Designing a nanobody against a mycobacterial enoyl-CoA hydratase/isomerase

This site asks a binder to cover greasy side chains while accommodating the charges scattered among them. The target, an enoyl-CoA hydratase/isomerase family protein from Mycobacterium sp., presents leucines, valines and methionines, mostly on loops, alongside lysine, arginine and acidic residues. A prediction model supplies every structure and effect on binding here; none is measured.

Target: MNSAEPKVRFTRDGPLGTVTLASPPLNLIGQQLISDLLAALGQVEAAEGLRALVLRGEGKVFSAGADVALFAGMTAHQLRPLIGSFLDLGHRIERLPYPTLAAVHGTCMAGGFELALFCDLIWAAEGTMLGLPETRLGIVPLAGGIERIATRAGLSRAREVALGAELHTAEEFAAWGVIARVLAADELHSAAVEFASRLAAGPTRAFAVVKELTRAYTAGGVAGADALLADAAVGLFDTEDARGGISSFLTSGPGHATFAGR

Starting nanobody: QVQLVETGGGLVQAGGSLRLSCAASGNNFNILEFGWYRQAPGKQRELVAAIDSLRSTKYADSVQGRFTISRDNAKNAVYLQMNSLTPEDTAVYFCNAEVIDYREFPKAKDYWGQGTQVTVSS

Here is the predicted structure of the unmutated complex.
């Protein structure tokens, strides 16, 4: 009987969505969690009016990574589509037209770290340990974690993390530019919701353009991002939020605009 | 490997206070949850208090309101402030840590301290 609760839940509070990993004790990424994550992302994509997303883990850790049993007995033919599905899920998260924040605690490693790296921002609780230890098994990170660390912290740091296969503190990853904030452990989740709620009340269309330009920068440098800028920016001037924001500034000065996400 | 060392036990009069400390030493691990357990003579070991990596706490009913668990994630240390002690609190107190050792990933494992005696006289 498959009436057990999903290992990944999607919930929402108005324009704020939350995706929660809920597979105790370690939120291991096995076949069922991947399936439930894909289903949750489908719900996110279909949800009208979302303007920000938080990704978090329930329980003692964010995620300790892949369930190693997932790979046992698999042929290359079976494994290739599984890897492809996880990468596809990552690309879908990265392309969401609103900000995404991973709030990580406890342990955030291997495939769990890669999942967090698909988000725009990573915030961590004090005491969180992160890393890509897959070479200890004779394999590599399978969901693009190495390159996502390299784009944030540089090639040398990404190689140290992946080749050294040690975990590092949240404070170290913050100093390297991978983690945006480190917070007191008992404040992480409330602070993440408060910040994401403020983003969800912001000019969503403008935030989507920020994400598009930074993604283009990653792919093609300053020149690549500049090539898209005029088209992306011009479209914003037809939005309610841009017209309302400019009008509010001209009539009432800064700080009075409200945004509908349109 | 991870080693847990408790300190702070001893003899105290009823109504008094003690503070237990436990520090984890070693490399390449993360502590998911700390716990304090106790075992009185002739009784089974019982949970007293636990605290996870987000500082969410739980307490045995018999100590609720009198004992406070806290942790310092940077030092890998856990503390138990025990107030309003009664003779029924007399026991050996054990530190427990649920740990991910990065060299054995992804696997959690429990570690235990040697225990420290707390004796509450009337």
């Amino acid at each position: 009987m498959n009436s057990a609760e999903p290992k990944v839940r999607f919930t929402r509070d108005g324009p704020l969505g939350t995706v929660t990993l809920a597979s105790p004790p370690l939120n291991l990424i096995g076949q069922q969690l991947i399936s439930d994550l894909l289903a949750a992302l489908g719900q996110v994509e279909a949800a009208e009016g979302l303007r920000a997303l938080v990704l978090r883990g329930e329980g003692k850790v964010f995620s300790a990574g892949a369930d190693v049993a997932l790979f046992a007995g698999m042929t290359a033919h079976q494994l290739r589509p599984l890897i492809g599905s996880f990468l596809d899920l990552g690309h879908r998260i990265e392309r969401l037209p609103y900000p995404t924040l991973a709030a990580v605690h406890g342990t955030c490693m291997a495939g769990g770290f890669e999942l967090a790296l698909f988000c725009d921002l990573i915030w961590a609780a004090e005491g969180t340990m992160l890393g890509l230890p897959e070479t200890r098994l004779g394999i590599v990170p399978l969901a693009g974690g190495i390159e996502r660390i390299a784009t944030r912290a540089g090639l040398s740091r990404a190689r140290e993390v992946a080749l050294g296969a040690e975990l590092h503190t949240a404070e170290e990853f913050a100093a390297w530019g991978v983690i945006a904030r480190v917070l007191a452990a008992d404040e992480l989740h409330s602070a993440a919701v408060e910040f994401a709620s403020r983003l969800a009340a912001g000019p969503t269309r403008a935030f989507a353009v920020v994400k598009e330009l930074t993604r283009a920068y990653t792919a093609g440098g300053v020149a690549g991002a500049d090539a898209l800028l005029a088209d992306a920016a011009v479209g914003l001037f037809d939005t309610e939020d841009a017209r309302g924001g400019i009008s509010s500034f001209l009539t009432s000065g800064p700080g009075h605009a409200t945004f509908a996400g349109r | 490997q991870v080693q847990l060392v408790e300190t702070g036990g001893g003899l105290v009069q009823a109504g008094g206070s003690l503070r237990l400390s436990c520090a984890a030493s070693g490399n390449n691990f993360n502590i998911l949850e700390f716990g304090w357990y106790r075992q009185a003579p002739g009784k089974q070991r019982e949970l007293v208090a636990a605290i996870d990596s987000l500082r969410s706490t739980k307490y045995a009913d018999s100590v609720q309101g009198r004992f406070t668990i806290s942790r310092d994630n940077a030092k890998n240390a856990v503390y138990l402030q025990m107030n309003s002690l009664t003779p029924e609190d007399t026991a050996v107190y054990f530190c427990n840590a649920e740990v991910i050792d990065y060299r054995e990933f992804p696997k959690a494992k429990d570690y235990w301290g040697q225990g420290t005696q707390v004796t509450v006289s009337s």

Numbering is sequential along each chain, with no antibody scheme. Every swap is in the binder, and each step modifies the incumbent, the best design so far.

1. With N28H, S53F and I100A, the design ranks far lower and has no reliable pose. Originally, binder S53 hydrogen-bonds to the target's K60 backbone, and binder I100 rests on target L26 and T107. Phenylalanine cannot make that bond and alanine offers little packing, but the swaps cannot be judged separately.

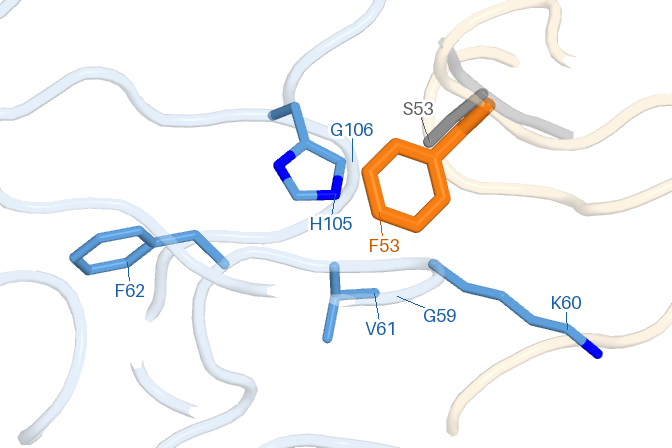
S53F overlaid on the earlier pose near target K60, H105 and G106, with the old side chain gray, the new orange and target residues blue. Here and below, any dashes link polar atoms that lie close in one sampled model; the discussion ignores those that don't recur across predictions.

2. L32I, L54G and Y102F leave the ranking essentially unchanged, so the incumbent stays. Binder I32 covers target K60 and V61 as leucine did. Glycine gives up packing on target H105 and H189, while binder F102 reaches beyond target L167 to P133, R136 and E166. Loss and gain may cancel.

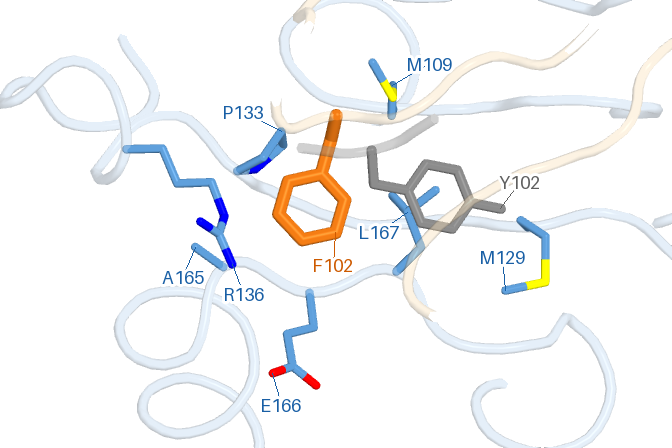
Y102F with target P133, R136, E166 and L167.

3. N28F, F29V and R103F are inferior by the score. Neither new phenylalanine finds a steady partner. Binder V29 picks up target M109 and L167, but binder Y102 loses target L167 and binder F105 loses target L137, suggesting that the new packing comes at CDR3's expense.

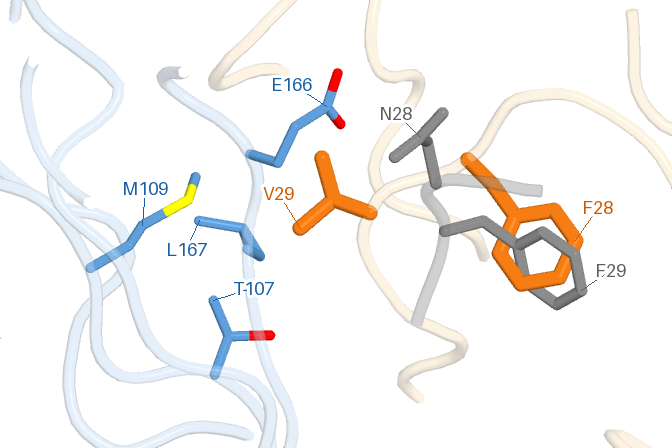
F29V and N28F with target M109, E166 and L167.

4. N28H with A108L ranks higher and becomes the incumbent. Binder N28 only grazed target E166; histidine, which can donate and accept hydrogen bonds, engages both E166 and R136. In CDR3, the longer L108 lies against target P25 and L26, where alanine hardly reached. Either swap could account for the gain.

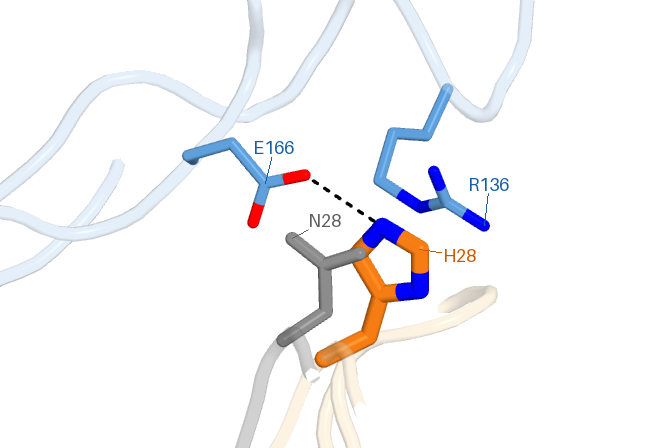
N28H with target R136 and E166, the old binder overlaid on the new pose.

5. S53T, Y102W and P106A come out about level and are set aside. Binder T53 keeps the bond to target K60's backbone and adds packing on G106. Tryptophan trades tyrosine's bond to target L167's backbone for wider coverage, including R136 and E166. Meanwhile, binder H28 loses target R136, and alanine loosens proline's contact with target A64 and M109.

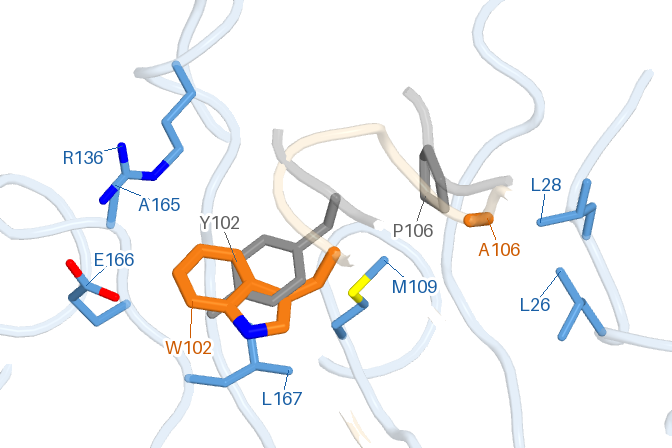
Y102W and P106A with target L28, M109, R136 and L167.

6. S53T and Y102W alone also tie with the incumbent, which remains. Binder W102 again spreads onto target R136 as binder H28 leaves it, so they may compete for that surface. Binder T53 touches target G106 but lacks its backbone bond here. Keeping the binder's P106 makes little apparent difference.

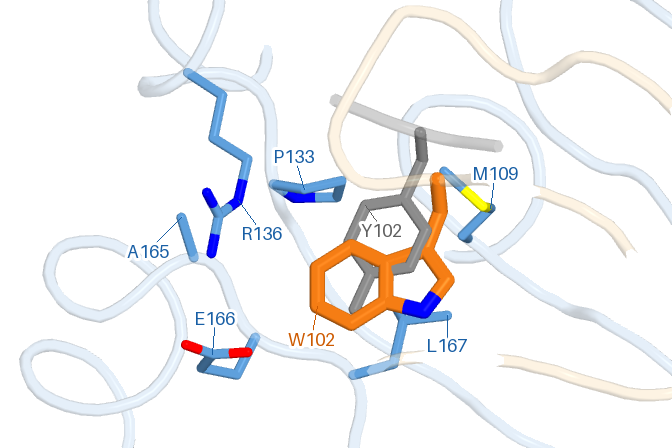
Y102W with target M109, P133, R136 and L167.

7. The combination S53T, R55A and Y102W is superior by the score, and all three carry forward. Comparison with step 6 singles out R55A in this background. It sacrifices a salt bridge with target E126, yet alanine sits against target D186, and binder L54 shifts its packing from target A185 to H189. Perhaps a short side chain lets CDR2 seat better, while the flexible arginine's bridge was worth little.

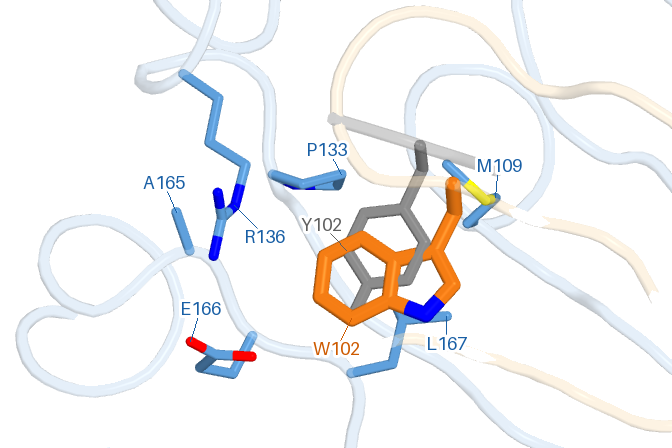
Y102W with target M109, P133, E166 and L167.

8. L54F, F105W and P106R rank much lower, with no dependable pose. In the incumbent, binder L54 lies against target H105 and H189, binder F105 against target V68, and binder P106 against target A64 and M109. All three side chains grow, and one brings charge to a nonpolar patch, so crowding or poor solvation is plausible.

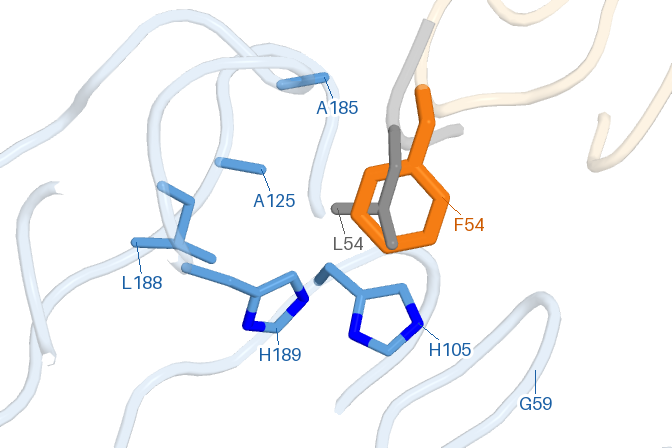
L54F with target H105, A185 and H189.

9. L32I, D101L and P106A together rank higher, giving a new incumbent. Binder I32 retains target K60 and V61, position 101 has no steady contact before or after, and A106 only brushes the target. Binder F105 gains target P133 and R136, perhaps because CDR3 settles differently. The swapped residues' own contacts do not explain the improvement.

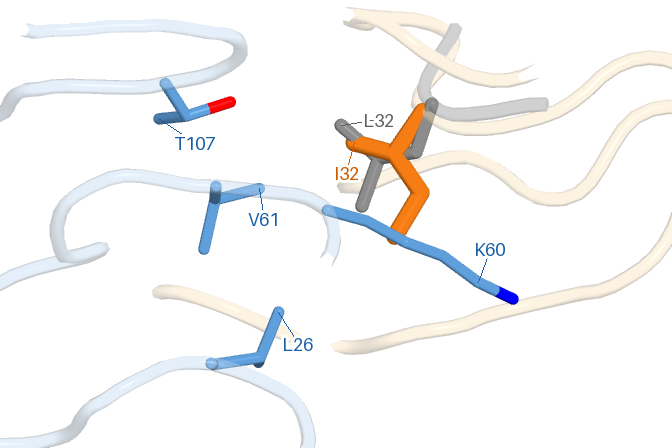
L32I with target K60 and V61.

10. Swapping in I32L, I100F and F105L gives a far inferior score and an uncertain pose. Leucine at 32 served earlier designs, so suspicion falls on the others. Phenylalanine may fit poorly where binder I100 meets target L26 and T107, and leucine may not span binder F105's patch of target V68, P133, E134, R136 and L137.

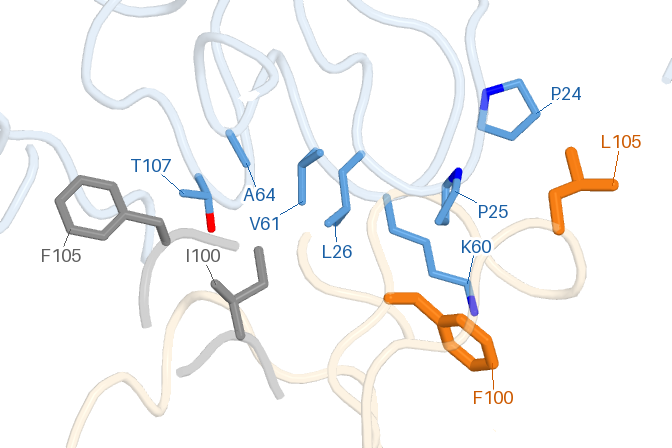
F105L and I100F overlaid on the earlier pose, with target L26, V61, A64 and T107.

11. L54Y, I100K and R103Y drop far down the ranking, and no convincing pose emerges. Tyrosine enlarges the side chain against target H105 and H189, and lysine brings charge to the packing site on target L26. Binder R103, though close to the like-charged target R136, had a salt bridge with target E166 that tyrosine cannot make. Any of these could hurt.

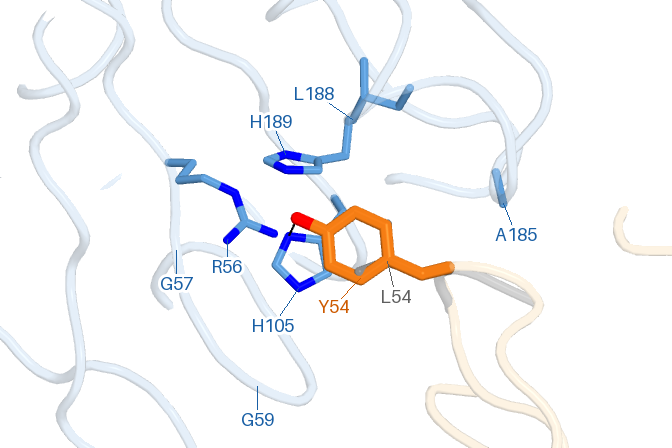
L54Y with target H105, A185 and H189.

12. L54F and F105W, now without P106R, again rank far lower. Binder F54 keeps the incumbent's backbone bond to target D186 but loses H189. Binder W105 gains target A110 and loses R136, while binder E33 stops packing on target K60. The larger rings may disturb the fit, though their individual costs are unresolved.

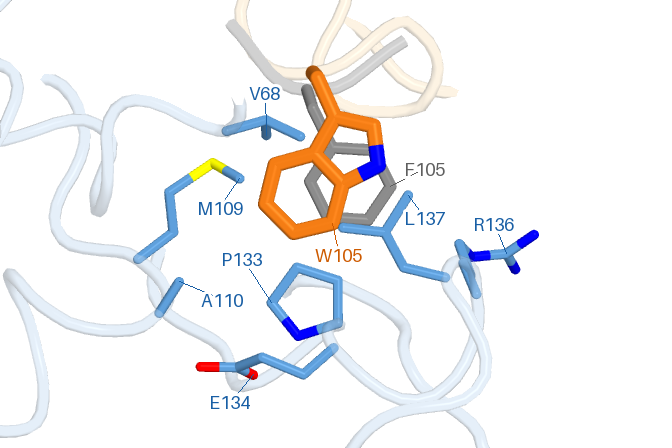
F105W with target V68, A110, P133 and R136.

13. By the score, H28K with N30L is inferior. Lysine forms a salt bridge with target E166, which histidine by now scarcely touches. Leucine at 30 packs on target T107 and M129 but forfeits asparagine's hydrogen bonds to T107 and the G106 backbone. Those bonds probably outweigh the new charge pair.

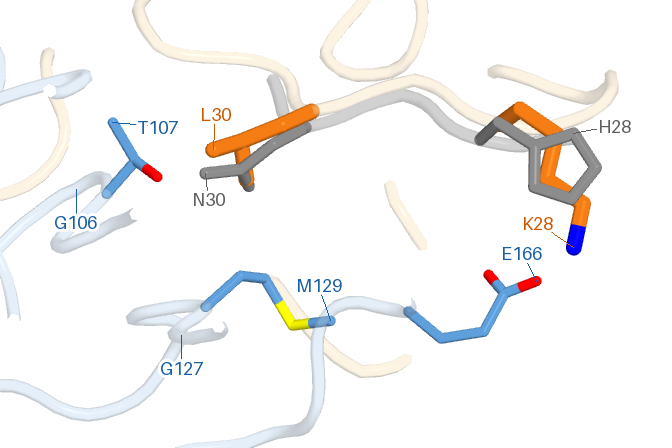
N30L and H28K with target G106, T107, M129 and E166.

14. I100S and L108F rank well below the incumbent, a large loss. Serine lets go of target L26 and hardly reaches T107; phenylalanine keeps target L26 but loses P25. Binder E33 also loses packing on target K60. Thinner coverage of this largely nonpolar patch is the likely cost.

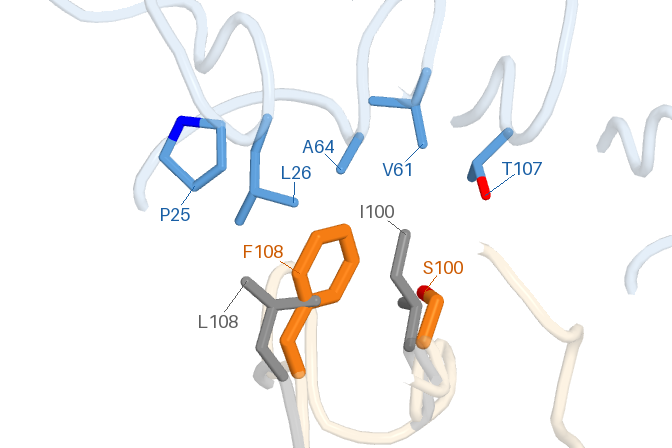
L108F and I100S with target P25, L26 and T107.

15. T53Y, L54W and W102L prove far inferior by the score, leaving no trustworthy pose. Two large rings replace compact CDR2 residues beside target K60, G106, H105 and H189, probably crowding them. Leucine also offers less surface than tryptophan to target M109, P133, E166 and L167.

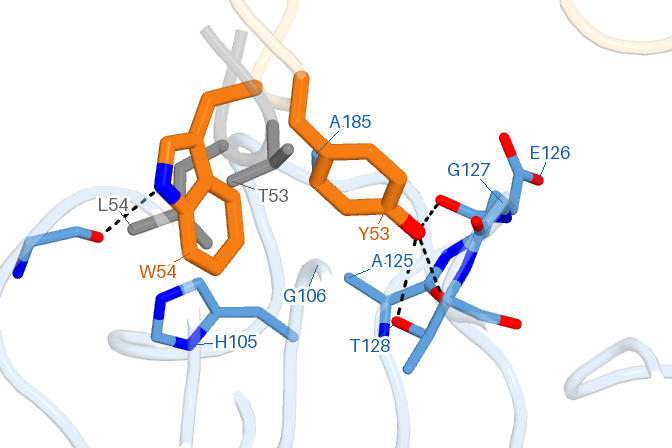
T53Y and L54W with target H105, G106 and A185.

The best design comes from step 9 and carries N28H, L32I, S53T, R55A, D101L, Y102W, P106A and A108L. It ranks far above the start, with a confidently predicted interface.

Final nanobody: QVQLVETGGGLVQAGGSLRLSCAASGNHFNIIEFGWYRQAPGKQRELVAAIDTLASTKYADSVQGRFTISRDNAKNAVYLQMNSLTPEDTAVYFCNAEVILWREFAKLKDYWGQGTQVTVSS

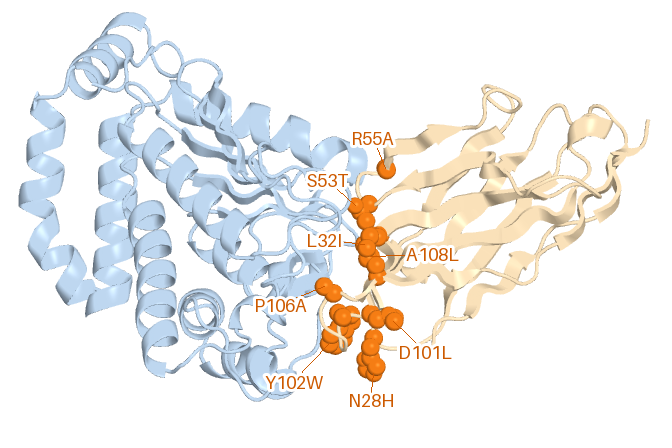
The final complex, target pale blue and binder pale orange, with side chains changed from the start as orange spheres.

For this target, the predictions favor a hydrophobic CDR3: binder I100 and L108 over target L26, an aromatic at 102 against target P133 and L167, and binder F105 between target V68 and L137. Polar anchors complete the interface. Binder N30 bonds to target G106 and T107, serine or threonine at 53 bonds to target K60's backbone, and binder E33 and E98 pair with that lysine's charge. Binder R103 pairs with target E166. Leucine or isoleucine suits position 32, and alanine is preferred to arginine at 55.

The predictions discourage aromatics at binder 53 and 54, replacing I100 or F105, and trading N30's hydrogen bonds for grease. Those warnings all rest on combined swaps, so they describe the interface more securely than any single position.